# Mutating a minibinder against UPF0145 protein BC_1012

The target is UPF0145 protein BC_1012 from Bacillus cereus.

Target sequence: MIVTTTSGIQGKEIIEYIDIVNGEAIMGANIVRDLFASVRDVVGGRAGSYESKLKEARDIAMDEMKELAKQKGANAIVGVDVDYEVVRDGMLMVAVSGTAVRI

Starting binder sequence: MSEDEIDNILENLEDIVDWFRSEVENMLKSRNVPIEDAKLLMRMIHVAQRNLAYVAKAAGENPKFEGRVEYLDSALQDLEDQVDDILKALQ

Computed backbone of the complex, before any changes:
């Protein structure tokens, strides 16, 4: 399934706009605290651990969105947005959204 | 998905469940629970439940993870029920 932040896909026509699709993941305060401590302590050296934990949360949210799109009969998602929100006691909510389409 | 990734996701969910328990306990002791705090907690519980379903699918029937998945599923359902009761009392 093609997933893109752009409103269209080069060389493909959108045949049908099906629905908005979403996915969400939550990171616990312990992991977020370790993330912030890693960023604060580092000049150039620790981005890998930070990126890996954010990537895991984003992948969960992205896979949820893709599964919803598949269930609705889509074969692509356009206009994808990834949003990060600090919630209660320093937890992080990762939210993704996009438009499920058929190409 | 690697077993290390599954372990990390389960560890994250275990930490989140511990926090949820503490928060529900605090709400049950409080005389003035803002309804928006209870609504946010319910939303967070539902996200955690979906994240658990995702990792449970990846973990399959692997006995290394089965007990942790079952624990988390039961704990999140119990927390959902408790927060639902709190919301009903506030509404």
């Amino acid at each position: 399934m093609i997933v893109t932040t752009t409103s269209g896909i080069q060389g493909k026509e959108i045949i049908e706009y099906i629905d908005i699709v979403n996915g969400e993941a939550i990171m616990g305060a312990n992991i977020v605290r370790d993330l912030f401590a890693s960023v604060r302590d580092v000049v150039g050296g620790r981005a890998g651990s930070y990126e890996s934990k954010l990537k895991e949360a984003r992948d969960i949210a992205m896979d949820e969105m893709k599964e919803l799109a598949k269930q609705k009969g889509a074969n692509a998602i356009v206009g994808v947005d990834v949003d990060y929100e600090v919630v209660r006691d320093g937890m992080l909510m990762v939210a993704v959204s996009g438009t499920a389409v058929r190409i | 998905m690697s077993e290390d990734e599954i372990d990390n996701i389960l560890e994250n969910l275990e930490d989140i469940v511990d926090w949820f328990r503490s928060e529900v306990e605090n709400m049950l002791k409080s005389r003035n629970v803002p309804i928006e705090d209870a609504k946010l907690l319910m939303r967070m519980i539902h996200v955690a439940q979906r994240n658990l379903a995702y990792v449970a699918k990846a973990a399959g029937e692997n006995p290394k993870f089965e007990g942790r998945v079952e624990y988390l599923d039961s704990a999140l359902q119990d927390l959902e029920d408790q927060v639902d009761d709190i919301l009903k009392a506030l509404q």

Every structure and every effect on binding described here is a model's prediction, presumably a reasonable guess but never a measurement.

## N12K

Asn12, in the binder's first helix, hydrogen-bonds to the backbone of target Ile26 and Gly28 and touches Ile31. What happens when it becomes lysine?

Prediction: Binding is far weaker in silico, and the starting sequence remains the working design. The mutant cannot be placed reliably on the target, perhaps because a long lysine cannot reproduce the short amide's backbone bonds.

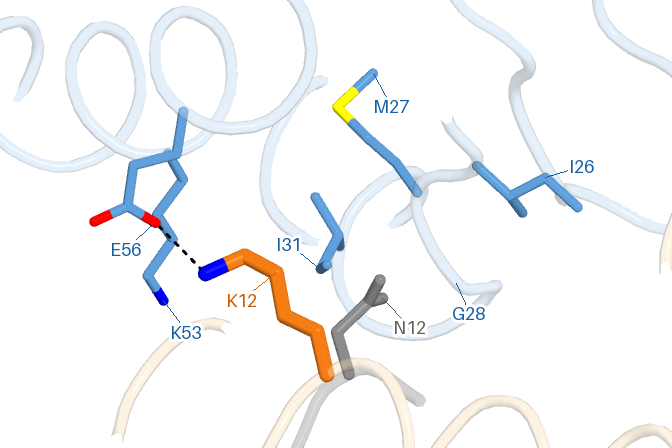
N12K, with the old side chain in gray, the new in orange, and target residues including Ile26, Gly28 and Ile31 in blue. These views use one predicted model apiece and draw its polar contacts as dashes; the discussion ignores those that don't recur across predictions.

## N8Y

Binder Asn8, one turn earlier, only grazes target Glu56. What does a tyrosine do here?

Prediction: Computed binding is about the same, so Asn8 stays. Tyrosine lies against target Ile31, Lys53 and Glu56 and hydrogen-bonds to the Lys53 backbone, but these extra contacts bring no evident benefit.

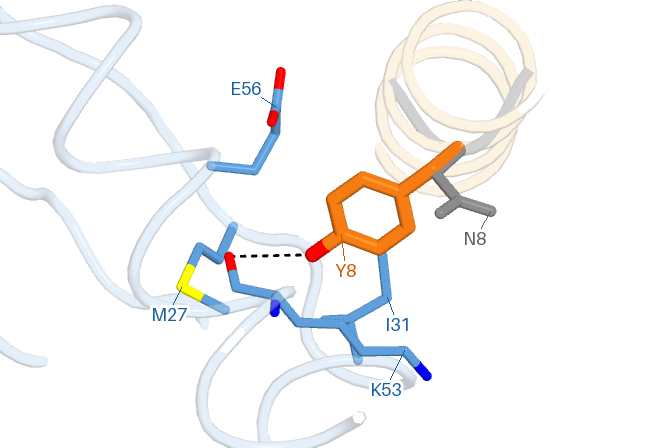
N8Y beside target Ile31, Lys53 and Glu56.

## E23W

Glu23, late in the binder's first helix, forms a salt bridge with target Arg88 and lies near target Asp89. How does tryptophan compare?

Prediction: The mutant outperforms the start in silico and becomes the working design. Trp23 rests on Arg88, while binder Phe20 and Met44 gain contacts with target Met91 and Val87, respectively. The ring probably offers arginine a broad surface without repelling Asp89.

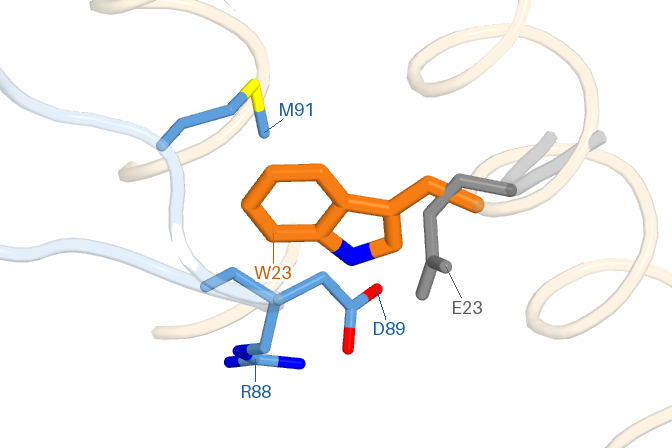
E23W with target Arg88, Asp89 and Met91.

## W19Y

A turn away, binder Trp19 touches target Ala29, Asp89 and Met91. What if it becomes tyrosine?

Prediction: Modelled binding hardly changes, and the mutation is set aside. Tyr19 trades the Ala29 contact for one with target Arg88 and hydrogen-bonds to Asp89, so gains and losses may cancel.

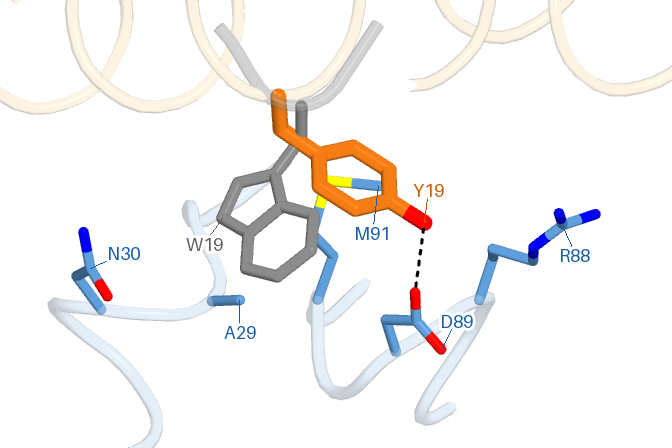
W19Y among target Ala29, Arg88, Asp89 and Met91.

## W19F

And if the same Trp19, against target Ala29, Asp89 and Met91, becomes phenylalanine?

Prediction: W19F is predicted to strengthen binding slightly and joins the working design. Phe19 contacts target Arg88 and Met91. A compact ring with no polar group to desolvate may suit this spot, though the margin is small.

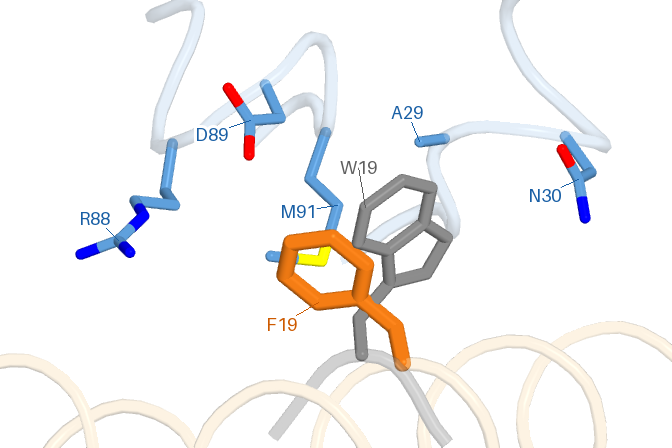
W19F among target Ala29, Arg88, Asp89 and Met91.

## D15T, F19Y and L40W

Binder Asp15 hydrogen-bonds to target Asn30, Phe19 touches target Arg88 and Met91, and Leu40, in the binder's second helix, has no lasting contact. What follows from threonine, tyrosine and tryptophan in their places?

Prediction: The mutant underperforms in silico and is dropped. Thr15 touches Asn30 without hydrogen bonds, Tyr19 bonds to target Arg88 and Asp89, and Trp40 meets target Val87 and Arg88. Binder Asp37 loses its salt bridge to Arg88, which suggests crowding there, but no single mutation can be blamed.

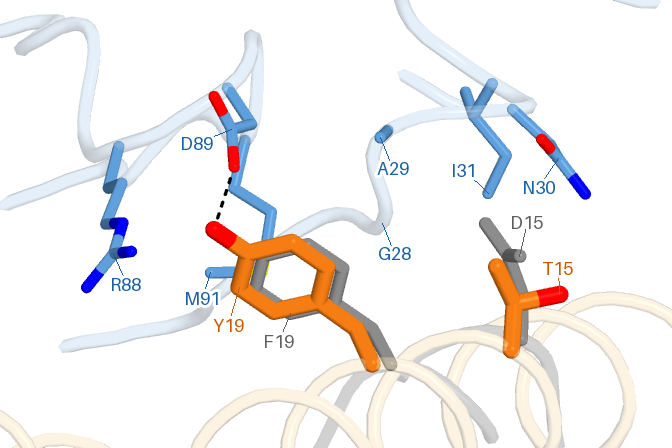
F19Y and D15T near target Asn30, Arg88 and Asp89.

## D15E, W23A and K64S

Binder Asp15 bonds to target Asn30, Trp23 leans on target Arg88, and Lys64, in a binder loop, makes no persistent contact. How do glutamate, alanine and serine fare in their places?

Prediction: Computed binding is far weaker, and none is kept. Glu15 preserves the Asn30 bonds and Ser64 stays off the interface, while Ala23 scarcely reaches Arg88. Losing the large ring is a plausible cause, although it is not tested separately here.

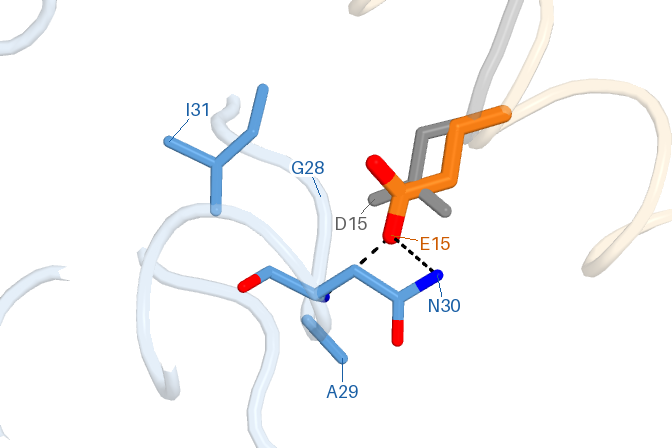
D15E beside target Gly28 and Asn30.

## N51F

Asn51, in the binder's second helix, hydrogen-bonds to the backbone of target Glu24 and Ile26 and touches Ala25 and Ile60. What does phenylalanine do in this partly nonpolar setting?

Prediction: N51F is predicted to weaken binding greatly, so Asn51 stays. No dependable bound arrangement emerges. The ring cannot hydrogen-bond to the target strand as the amide does, which likely matters more than added nonpolar surface.

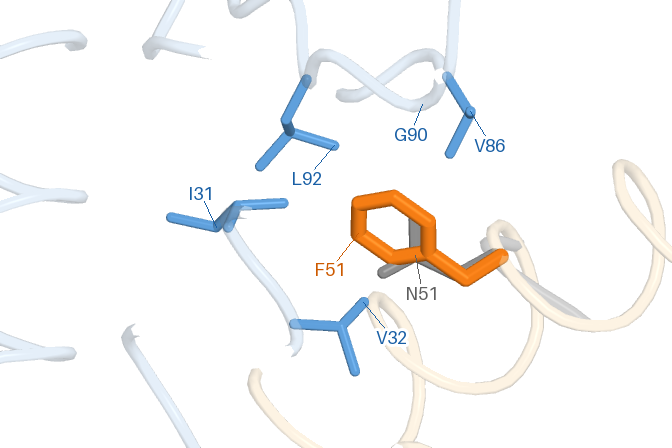
N51F, with the old binder overlaid on the new pose, near target Ile31, Val32 and Val86.

## I16L

Ile16, midway along the binder's first helix, sits against target Ile26, Met27 and Gly28. Does its isomer leucine behave any differently?

Prediction: Modelled binding is weaker, and Ile16 is retained. Leu16 exchanges Met27 for target Met91, while binder Phe20 loses Met91 and binder Asn8 loses a hydrogen bond to target Glu56. Moving the branch point away from the backbone may disturb the neighboring packing.

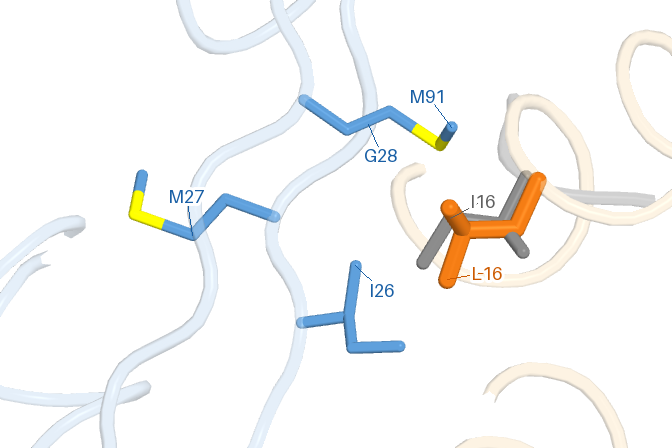
I16L with target Ile26, Met27, Gly28 and Met91.

## N51V

Binder Asn51 bonds to the target backbone at Glu24 and Ile26. What about valine, which is close to it in size?

Prediction: This mutant also underperforms badly in silico and is discarded, with no trustworthy placement on the target. Since small and large nonpolar residues fare alike, the missing hydrogen bonds are the likelier explanation than bulk.

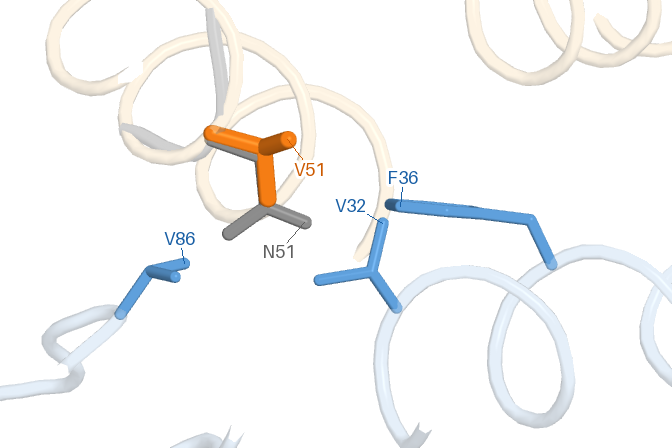
N51V, with the old binder overlaid on the new pose, near target Val32, Phe36 and Val86.

## W23E

Binder Trp23 rests on target Arg88. With Phe19 now nearby, what comes of restoring the original glutamate?

Prediction: Binding is expected to be far weaker, so Trp23 remains. Glu23 regains the Arg88 salt bridge but again sits close to target Asp89. A salt bridge seems a poor trade for aromatic packing when it brings like charges together.

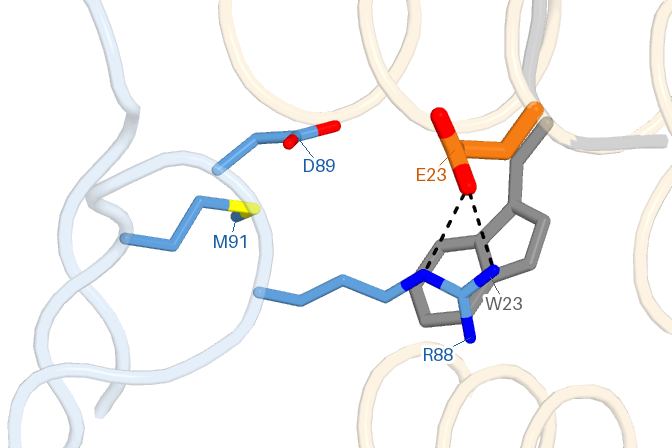
W23E with target Arg88, Asp89 and Met91.

## Y54L

Tyr54, in the binder's second helix, lies on Ile60 and Asp63 of a target helix and hydrogen-bonds to Asp63. How does leucine compare?

Prediction: Y54L is predicted to weaken binding sharply and is not adopted. Leu54 touches target Ile60 and Glu64 but loses Asp63. Tyrosine probably suits this mixed surface by supplying both a ring and a hydroxyl.

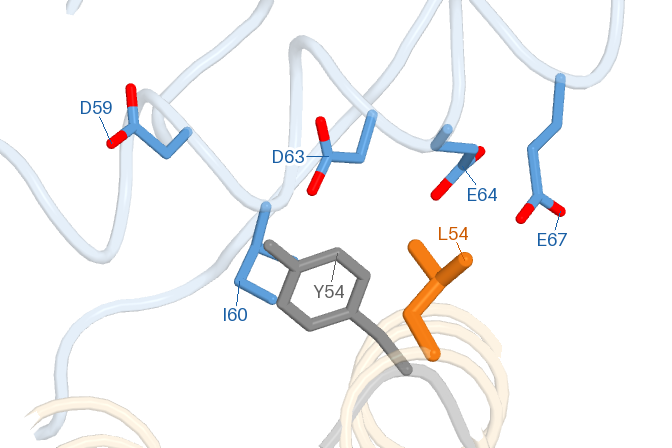
Y54L against target Ile60, Asp63 and Glu64.

## I9M, N12K and D37E

Binder Ile9 touches target Ile60, Asn12 bonds to the target backbone at Ile26 and Gly28, and Asp37 pairs with target Arg88. What if they become methionine, lysine and glutamate?

Prediction: The combination underperforms by a wide margin in silico and is left behind. Met9 and Glu37 keep the old partners, while Lys12 bonds instead to the backbone of target Met27 and Lys53. Given its earlier result alone, N12K is the leading suspect.

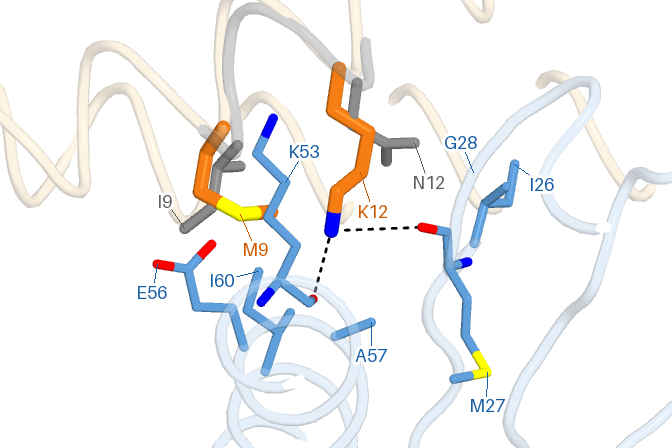
N12K and I9M near target Met27, Lys53, Glu56 and Ile60.

## N12E, V47Y and R50H

Binder Asn12 bonds to target Ile26 and Gly28. On the second helix, Val47 covers target Glu24, Ala25 and Ile26, and Arg50 forms salt bridges with target Glu24 and Glu64. What do glutamate, tyrosine and histidine bring?

Prediction: Computed binding is much weaker, and the working design stands. The mutant has no convincing docked position. Lost backbone bonds, added bulk and lost salt bridges could each contribute.

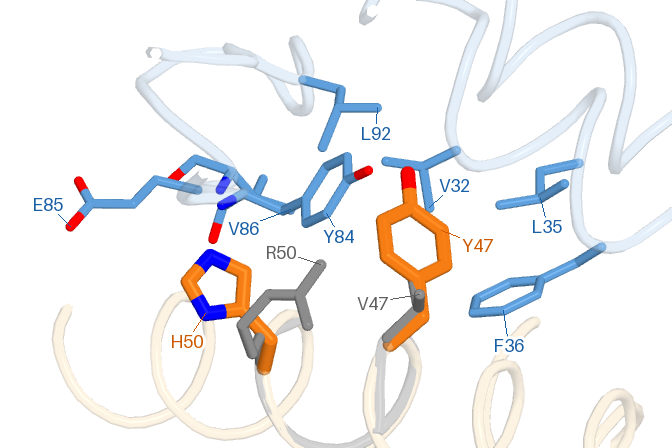
V47Y and R50H, with the old binder overlaid on the new pose, near target Phe36, Tyr84 and Val86.

## A48W

Ala48, in the binder's second helix, just brushes target Ile26. What happens with tryptophan there?

Prediction: The mutant heavily underperforms in silico, so Ala48 stays. There is no reliable complex to inspect, but the ring may be too large to let the helix approach the target strand.

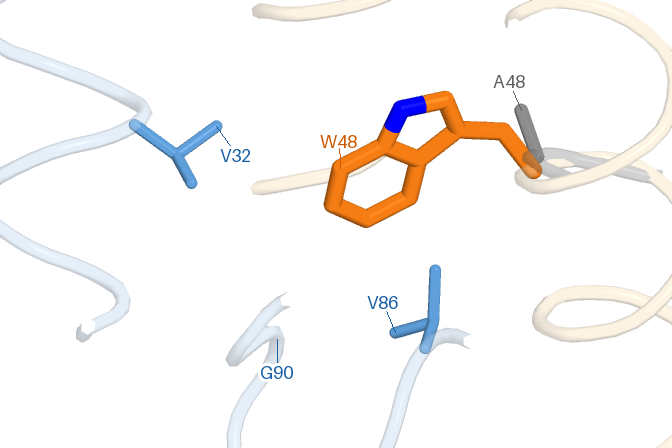
A48W, with the old binder overlaid on the new pose, near target Val32, Val86 and Gly90.

## D15T, I16V and L40W

Binder Asp15 bonds to target Asn30, Ile16 touches target Ile26, Met27 and Gly28, and binder Leu40 lacks a regular partner. How do threonine, valine and tryptophan fare together?

Prediction: Modelled binding is stronger, and all three enter the working design. Thr15 touches Asn30, Val16 contacts target Ile26 and Met91, and Trp40 lies on target Val87 and hydrogen-bonds to its backbone. Binder Phe20 now reaches Ile26, and Trp23 reaches Val87.

Unlike the earlier mutant carrying D15T and L40W, this one has Val16 and keeps Phe19 and the Asp37 salt bridge. The surrounding residues appear to matter, but no one mutation can take the credit.

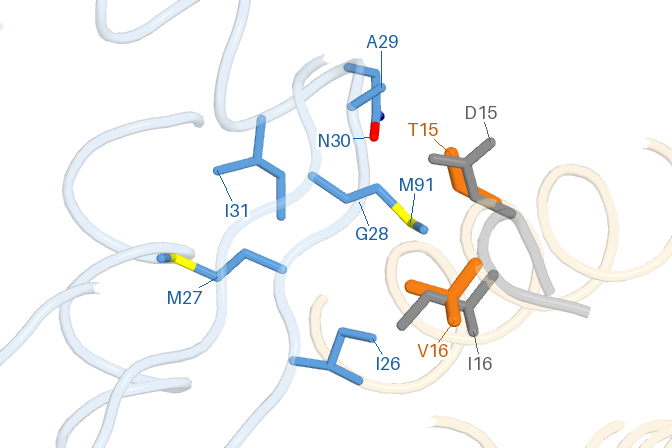
D15T and I16V with target Ile26, Asn30 and Met91.

## E5R

Glu5, early in the binder's first helix, touches the similarly charged target Glu56. What does reversing its charge with arginine do?

Prediction: Computed binding is essentially unchanged, and Glu5 is kept. Arg5 only skims target Glu56 and Asp59, and binder Asn8 loses its hydrogen bond to Glu56, which may offset any relief from repulsion.

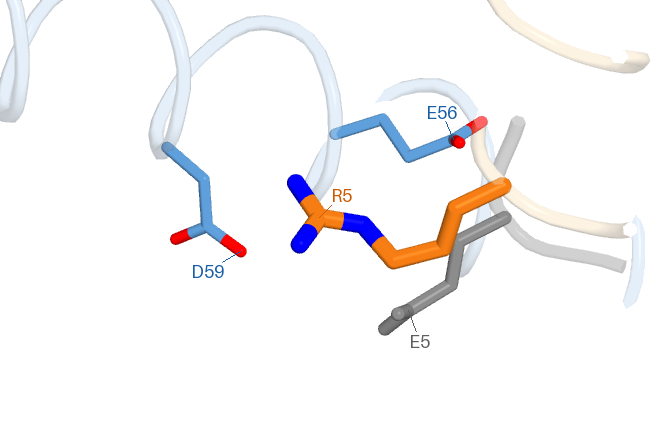
E5R near target Glu56 and Asp59.

## The final design and what the target wants

The best design carries D15T, I16V, W19F, E23W and L40W. Its predicted binding is far stronger than that of the start, and its interface is modelled with confidence.

Final binder sequence: MSEDEIDNILENLETVVDFFRSWVENMLKSRNVPIEDAKWLMRMIHVAQRNLAYVAKAAGENPKFEGRVEYLDSALQDLEDQVDDILKALQ

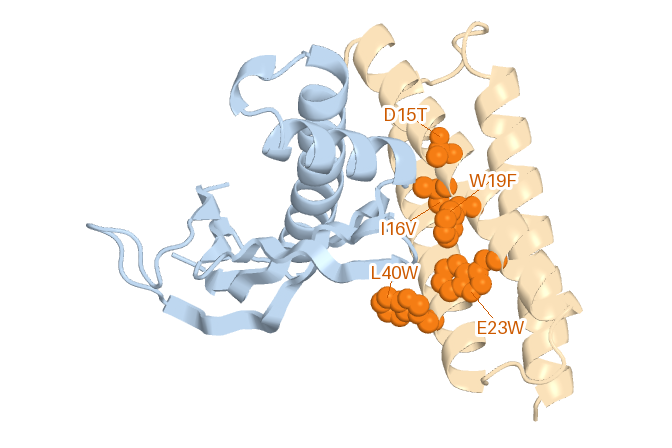
The final complex, with the target in pale blue, the binder in pale orange and side chains that differ from the start as orange spheres.

The predictions favor asparagines at binder positions 12 and 51, which together hydrogen-bond to the target backbone at Glu24, Ile26 and Gly28. Around target Ile26 they favor close nonpolar packing, with a beta-branched residue at binder position 16 and a small one at 48, alongside Phe20, Met44 and Val47.

Near target Val87, Arg88 and Met91, the preference is for aromatic rings: binder Phe19, Trp23 and, in company with Thr15 and Val16, Trp40. Binder Tyr54 suits target Ile60 and Asp63. The modelled interface also retains salt bridges from binder Asp37 to target Arg88, and from binder Arg43 and Arg50 to target glutamates, though none is tested alone.

The predictions argue against replacing either asparagine, putting glutamate at position 23, using leucine at 16 or 54, or crowding position 48 with a large ring.